Reshaping a minibinder against an Intrasporangium thiamine-binding protein

The starting design was a 67-residue minibinder that lay with its fourth strand paired to a strand of the target, a thiamine-binding protein from Intrasporangium.

Target sequence: MLIAFSVAPTVAADDTGSVSDAVASAIRLVRESGLPHRTDAMFTTVEGEWDECMALVKRCCDVIAEVSPRVGLVLKADIRPGFTGELDGKLERLEAALERQDG

Starting binder sequence: SKNRVTETVETDDDIIITVTDDDAVMEFTFDLKGNLLSFEMVADNFMPYEIPKTVDEDVRPSVKVTN

The predicted pose of the binder on its target:
Amino acid sequence: MLIAFSVAPTVAADDTGSVSDAVASAIRLVRESGLPHRTDAMFTTVEGEWDECMALVKRCCDVIAEVSPRVGLVLKADIRPGFTGELDGKLERLEAALERQDG
Amino acid sequence: SKNRVTETVETDDDIIITVTDDDAVMEFTFDLKGNLLSFEMVADNFMPYEIPKTVDEDVRPSVKVTN
Repeated sequence: MLIAFSVAPTVAADDTGSVSDAVASAIRLVRESGLPHRTDAMFTTVEGEWDECMALVKRCCDVIAEVSPRVGLVLKADIRPGFTGELDGKLERLEAALERQDG
Repeated sequence: SKNRVTETVETDDDIIITVTDDDAVMEFTFDLKGNLLSFEMVADNFMPYEIPKTVDEDVRPSVKVTN
């Protein structure tokens, strides 16, 4: 499955080193997970099984919780039984569909 | 201890379960066979231990597929 998520402290932003360090630590957890992933300006997308993806998200939230009493989370999971390589394959199918509409 | 509300909507194609509590809105979309197709969560003030660990039987539809 694909899971896209964004984790941030819910309190008013205070540009402290501890907040920036916590966000960087969460990104490092994704990179060290060994799961296929892509991070853009707003979201991190990961491919894996439910249990491993949700455990990763929880670890990311735990890191943010060290500097914030509450955690903001936006998460969407797209679950395709029997499919792998969805991180790139979903985009490729979309691009192919757009090209067919042009042709 | 949470004020959790669960609502279930069955369509011709899907079963949609929305779980709302004080801190989060979660939406589970199942096919009519009970397979989870998508999950969405928006939380702006929650504790990290509240993230579902698995596709939980507590949120799976108890309604069997009928034709």

Binder residues L37, F39, M41, A43 and F46 made backbone hydrogen bonds with target I79, A77, L75, L73 and V71, respectively. The binder loop after the fourth strand rested against target R70 and the helix carrying M54, K58 and C61. All structures and binding outcomes here were computed and would need testing in the lab.

The first variant, F39W, had lower predicted affinity than the starting design. The binder's phenylalanine had reached from the fourth strand to target W50, M54 and L75. Tryptophan may have been too bulky for that hydrophobic patch, but the variant could not be placed reliably, leaving its contacts uncertain.

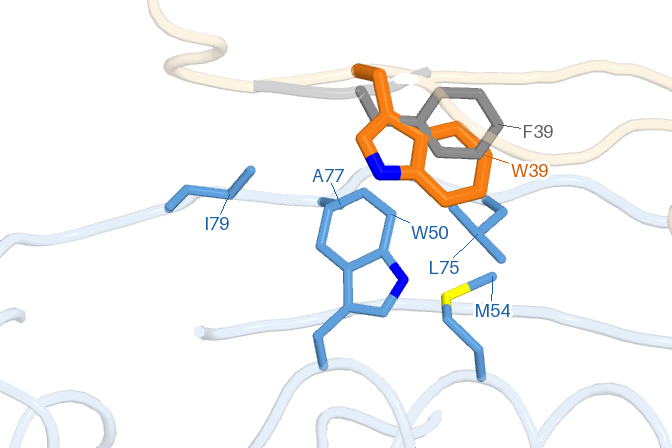
Binder F39W, with the old side chain in gray, the new one in orange, and target W50, M54, L75, A77 and I79 in blue. Only one of the repeated predictions is pictured each time, with dashes for its possible hydrogen bonds; the text counts only contacts that most of the models share.

Y49N, in the binder's loop, left predicted affinity about the same and was not kept. Tyrosine and asparagine both only grazed target K58, which suggests the ring contributed little. Binder N45 lost its hydrogen bond to target R70 at no evident cost.

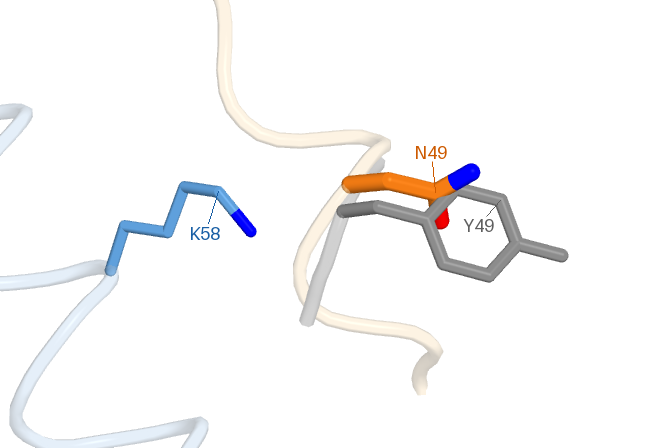
Binder Y49N beside target K58.

With M47Q, in the same loop, the binder was more likely to bind, by the model. Methionine had only brushed target P69, and glutamine made no lasting contact, so a polar side chain may have suited the position better. Elsewhere, binder D44 gained a salt bridge with target R70 and binder P52 gained packing and a backbone hydrogen bond with target W50, although binder N45 lost its hydrogen bond to R70. This variant became the parent sequence, on which further substitutions were made.

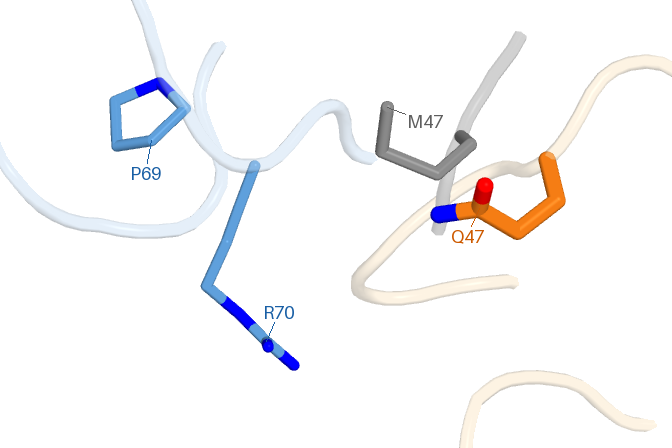
Binder M47Q near target P69 and R70.

D44T lowered predicted affinity relative to the new parent sequence. The binder's loop aspartate had paired with target R70 while its backbone hydrogen-bonded to target T10. Threonine, which has no charge to offer arginine, kept neither interaction and only skimmed T10.

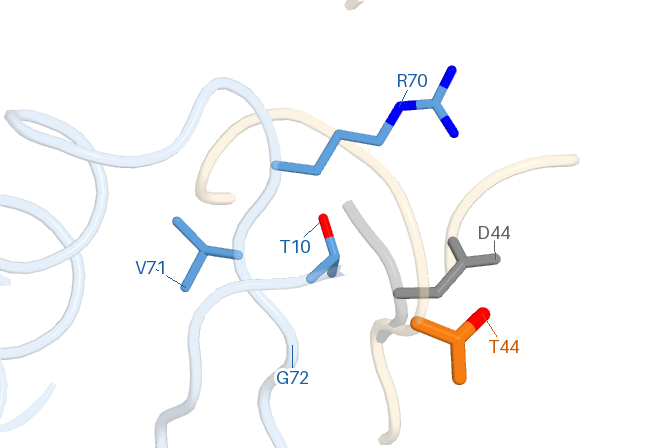
Binder D44T with target T10, R70, V71 and G72.

The M41D variant was far less likely to bind, by the model. The methionine had bonded to target L75 through its backbone, and with aspartate no dependable binding arrangement emerged. Aspartate is a poor strand former, and its charge was probably unwelcome beside the target's leucines.

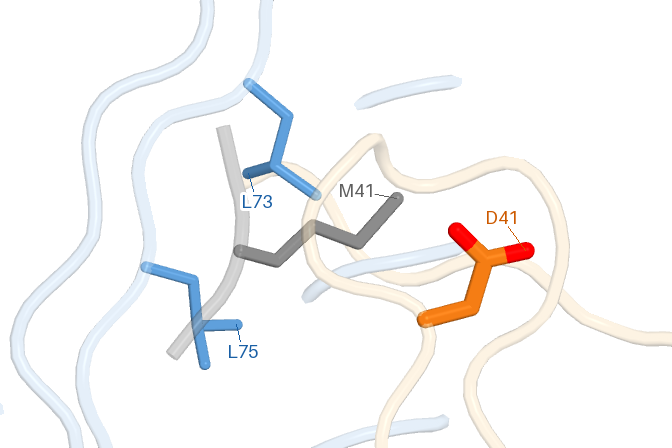
Binder M41D, laid onto the parent sequence's pose, with target L73 and L75.

Together, V42E and F46K gave lower predicted affinity. On the binder's strand, glutamate still lay against target V74, as valine had. In the loop, lysine gave up phenylalanine's packing with target C61, V71 and L73 and its backbone bond to V71, and barely reached target P69 and R70. Losing the ring is a plausible cause, though neither substitution was tried alone.

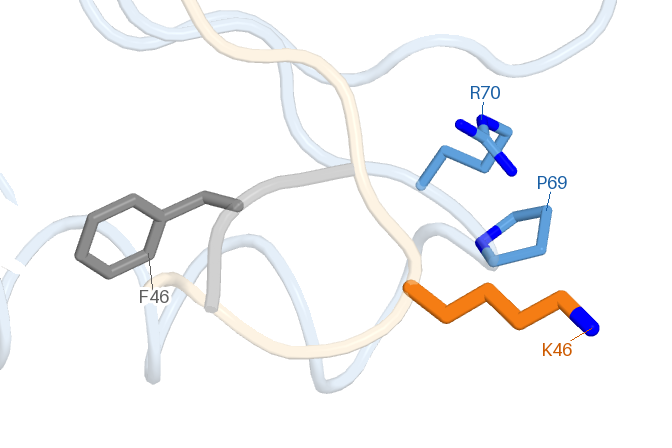
Binder F46K near target P69 and R70, with the old binder laid onto the new pose.

Predicted affinity was far lower with E40R and M41F, both on the pairing strand. Arginine still touched target K76, but put a like charge where glutamate had made a salt bridge. Phenylalanine kept the backbone bond and added packing against target L73 and L75, while binder D44 lost its links to target T10 and R70. Repulsion, crowding or both could have been responsible.

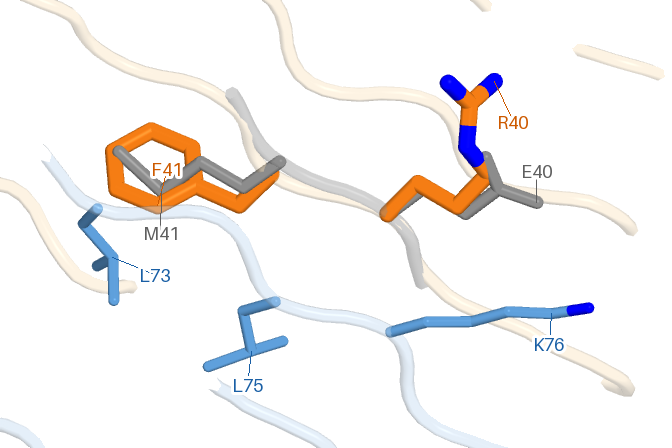
Binder M41F and E40R with target L73, L75 and K76.

The loop substitutions L36M and N45D made binding less likely, by the model. Methionine preserved the contacts with target W50 and I79, and aspartate still rested on target R70. Binder D44, however, lost its salt bridge to R70 and its hydrogen bond to target T10, perhaps because an adjacent negative charge unsettled the loop.

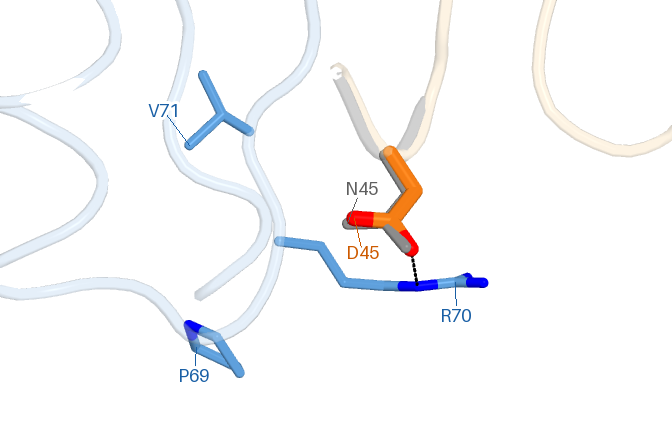
Binder N45D with target P69, R70 and V71.

V59G, in the binder's sixth strand, raised predicted affinity. Neither valine nor glycine held any steady contact with the target, so local contacts do not explain the gain. The binder may have settled differently: its D23 replaced D44 as the salt-bridge partner of target R70, its N45 hydrogen-bonded to the backbone of target V71, and its F46 left V71's side chain and met target K58. V59G joined M47Q in the parent sequence.

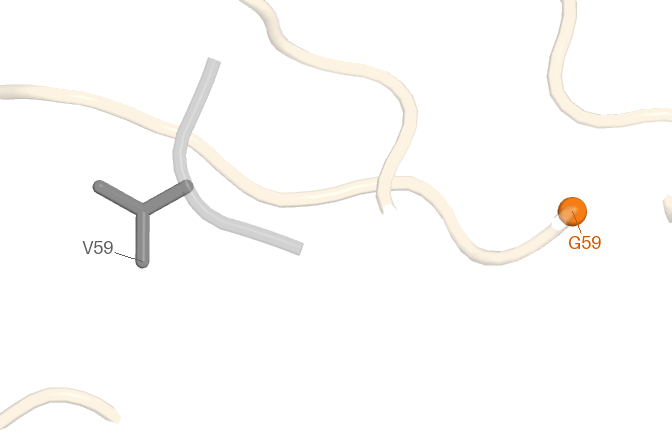
Binder V59G, with the old binder laid onto the new pose and no target residue close enough to draw.

A variant combining L36A and A43L had much lower predicted affinity. The short alanine still reached target I79 but no longer W50. The new strand leucine pressed against target L73 while binder F46 lost that contact, suggesting competition for the same surface. Either substitution could have driven the drop.

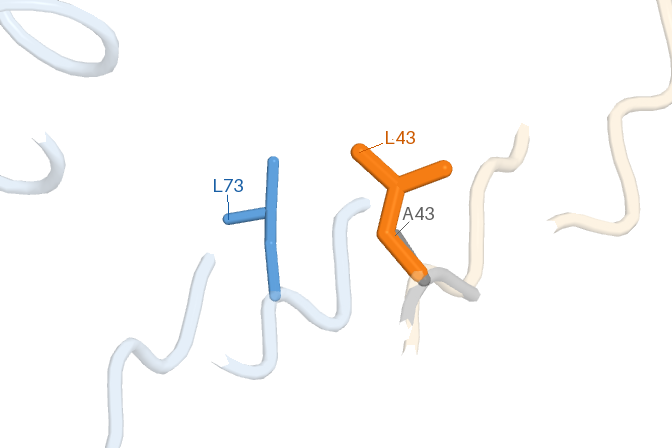
Binder A43L beside target L73.

By the model, V42Y with N45S was less likely to bind than the parent sequence. Tyrosine took over valine's contact with target V74. Serine, shorter than asparagine, lost both the packing against target R70 and the hydrogen bond to target V71, and the flanking binder residues D44 and F46 lost their backbone bonds to the target.

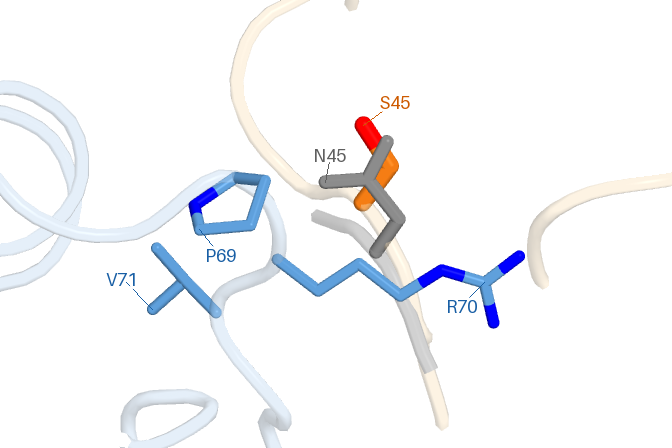
Binder N45S, from the paired variant, with target P69, R70 and V71.

E40L reduced predicted affinity. The binder's glutamate had lain along target K76 and formed a salt bridge with it, whereas leucine made only glancing contact with K76 and neighbouring L75. Together with the variant containing E40R, this suggests that a negative charge suited the position.

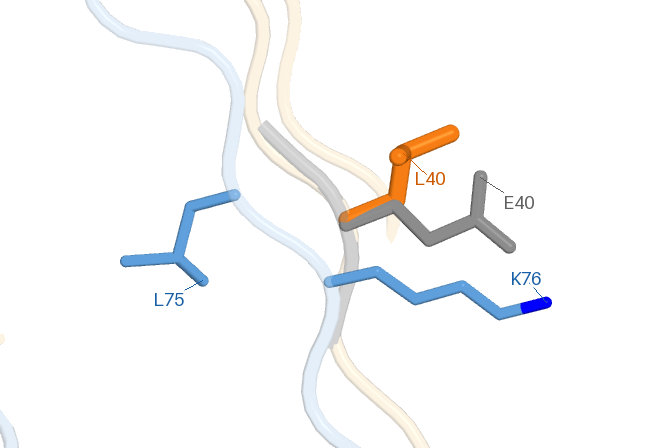
Binder E40L with target L75 and K76.

Pairing L37I with D44W made the binder much less likely to bind, by the model. Isoleucine maintained the strand's backbone bond to target I79. Tryptophan lost the bond to target T10 and found little to rest on, and binder N45 came away from target R70 and V71. These losses point toward the loop, although the substitutions were not separated.

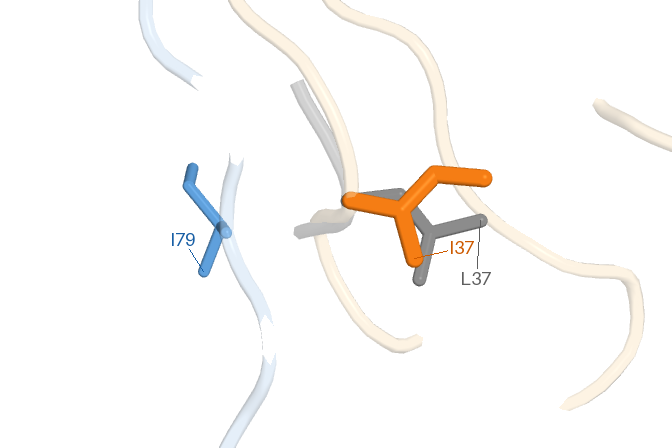
Binder L37I beside target I79.

On its own, N45S gave far lower predicted affinity. Serine again failed to hold target R70 and V71, and binder D44 and F46 again lost their backbone bonds to target T10 and V71. Asparagine's amide apparently helped to position this whole stretch of loop, and its removal could account for the earlier decline alongside V42Y.

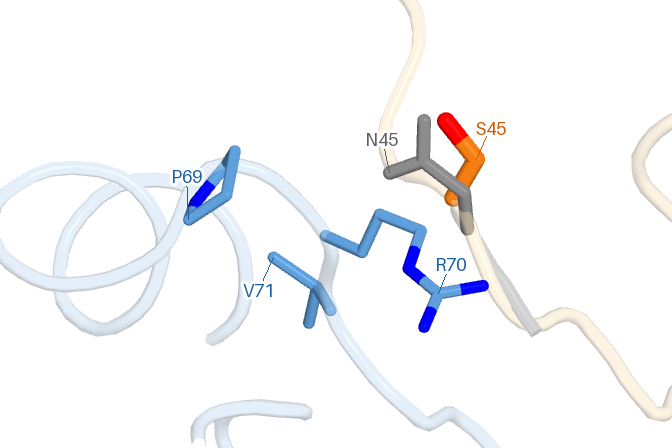
Binder N45S with target P69, R70 and V71.

Predicted affinity also fell with F39M. Methionine retained the backbone bond to target A77 and the packing against target W50 and L75, and even added M54. Farther along, binder N45 lost its bond to target V71 and binder F46 left target K58. A flexible chain may have seated the strand less firmly than a flat ring did.

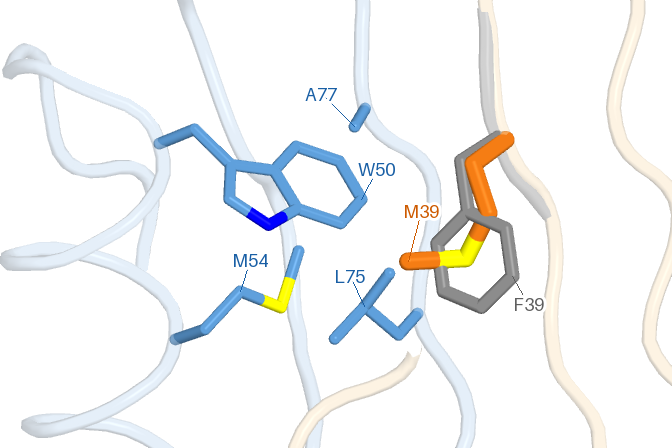
Binder F39M with target W50, M54, L75 and A77.

F39Q, at the same position, was far less likely to bind, by the model. Where phenylalanine had nestled against target W50 and L75, glutamine yielded no trustworthy placement. It is close to methionine in size, so the likely problem was burying a polar amide in a hydrophobic patch.

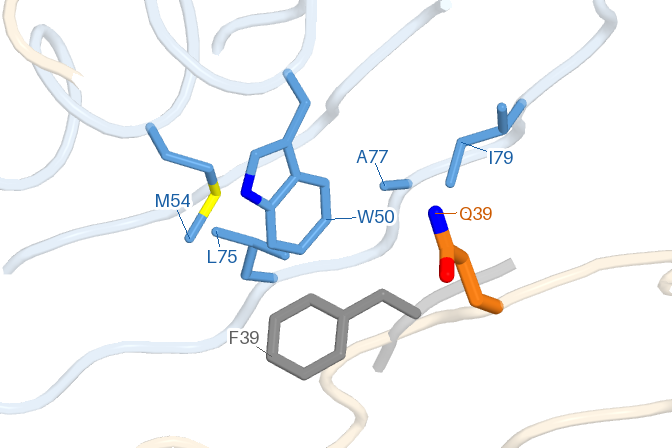
Binder F39Q, laid onto the parent sequence's pose, with target W50, M54, L75, A77 and I79.

L32K and K53M together produced higher predicted affinity. Binder loop position 32 had no stable target contact before or after. In the fifth strand, methionine settled against target W50, which lysine had not engaged. Binder F39 also regained target M54, and binder N45 and F46 added contacts with target V71, while binder Q47 lost hydrogen bonds to target K58 and D62. Covering the tryptophan with a nonpolar side chain is a reasonable explanation, but the credit belongs to the pair, and both entered the parent sequence.

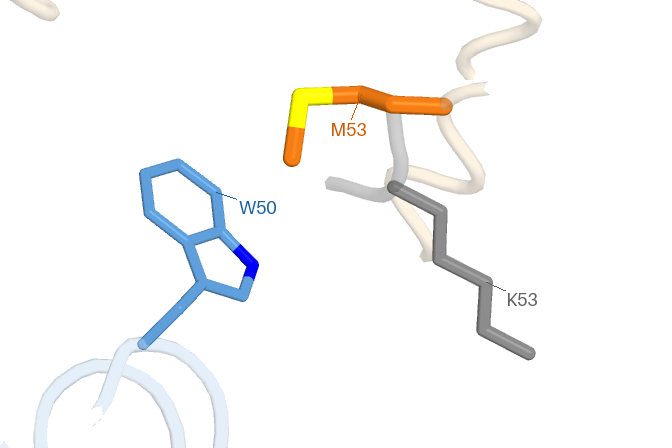
Binder K53M beside target W50, with the old binder laid onto the new pose.

L36R sharply lowered predicted affinity. Leucine had sat against target W50 and I79, whereas arginine turned to target R80 and formed a salt bridge with target D78. The new charge pair apparently could not repay the lost hydrophobic packing.

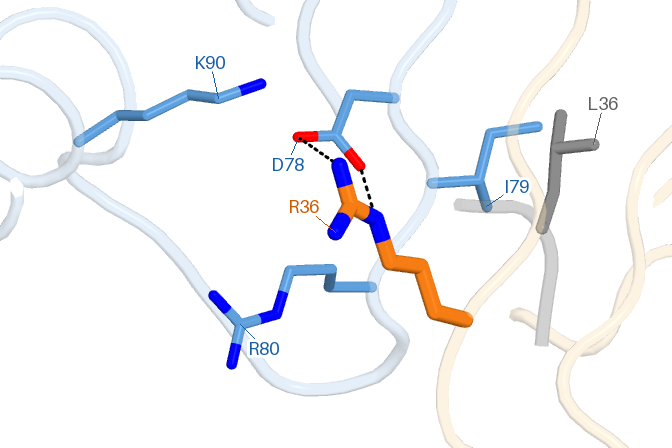
Binder L36R with target D78, I79, R80 and K90, the old binder laid onto the new pose.

With L36M alone, the binder was about as likely to bind as the parent sequence, by the model, and leucine stayed. Methionine covered the same target residues, W50 and I79. That tolerance suggests N45D was the costly half of the earlier pair, although the parent sequence had changed in between.

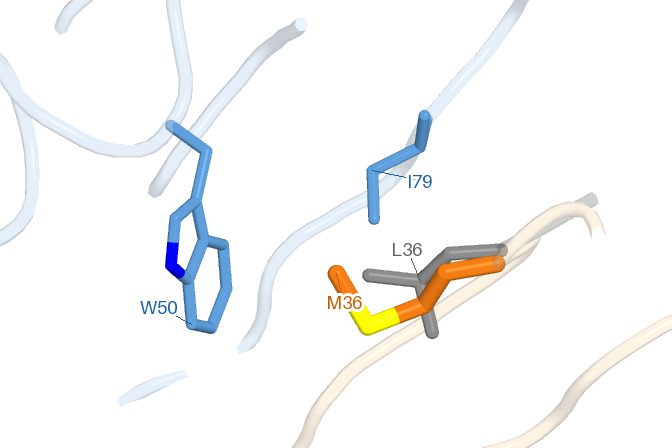
Binder L36M with target W50 and I79.

The best design overall carried M47Q, V59G, L32K and K53M. Its predicted affinity was far higher than the starting design's, and its interface was modelled with confidence.

Final binder sequence: SKNRVTETVETDDDIIITVTDDDAVMEFTFDKKGNLLSFEMVADNFQPYEIPMTVDEDGRPSVKVTN

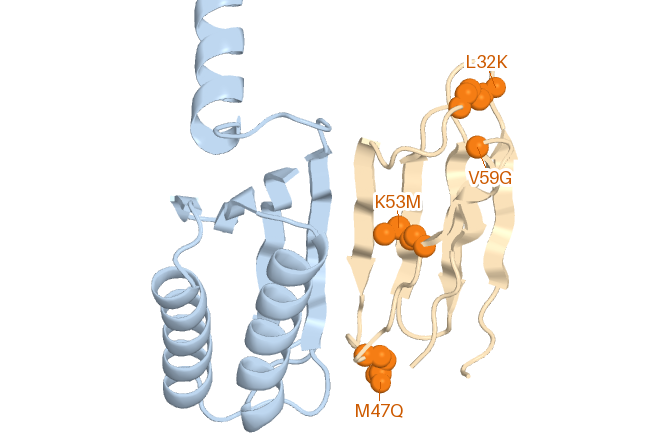
The final complex, with the target in pale blue, the binder in pale orange and side chains that differ from the start as orange spheres.

For this target, the predictions favored a binder strand paired backbone to backbone along target V71 to I79, supported by well-fitted hydrophobic side chains. Phenylalanine did best at binder position 39, against target W50, M54 and L75, and was also retained at 46, against target K58, C61, V71 and L73. Leucine or methionine suited binder position 36, and methionines at 41 and 53 lay against target L73 and W50. The favored polar residues were binder E40 opposite target K76, D44 by target T10, and N45 holding target R70 and V71. Glutamine at binder position 47 and glycine at 59 seemed to help indirectly.

The predictions argued against charged or polar replacements at binder positions 36, 39 and 41, a larger ring at 39, removal of the acids at 40 and 44, and a shorter side chain at 45. Variants that included extra bulk at 41, 43 or 44 also fared badly, though each carried a second substitution. A new contact was generally a poor trade when it cost hydrophobic packing against target W50 or the hold of binder N45 on target V71.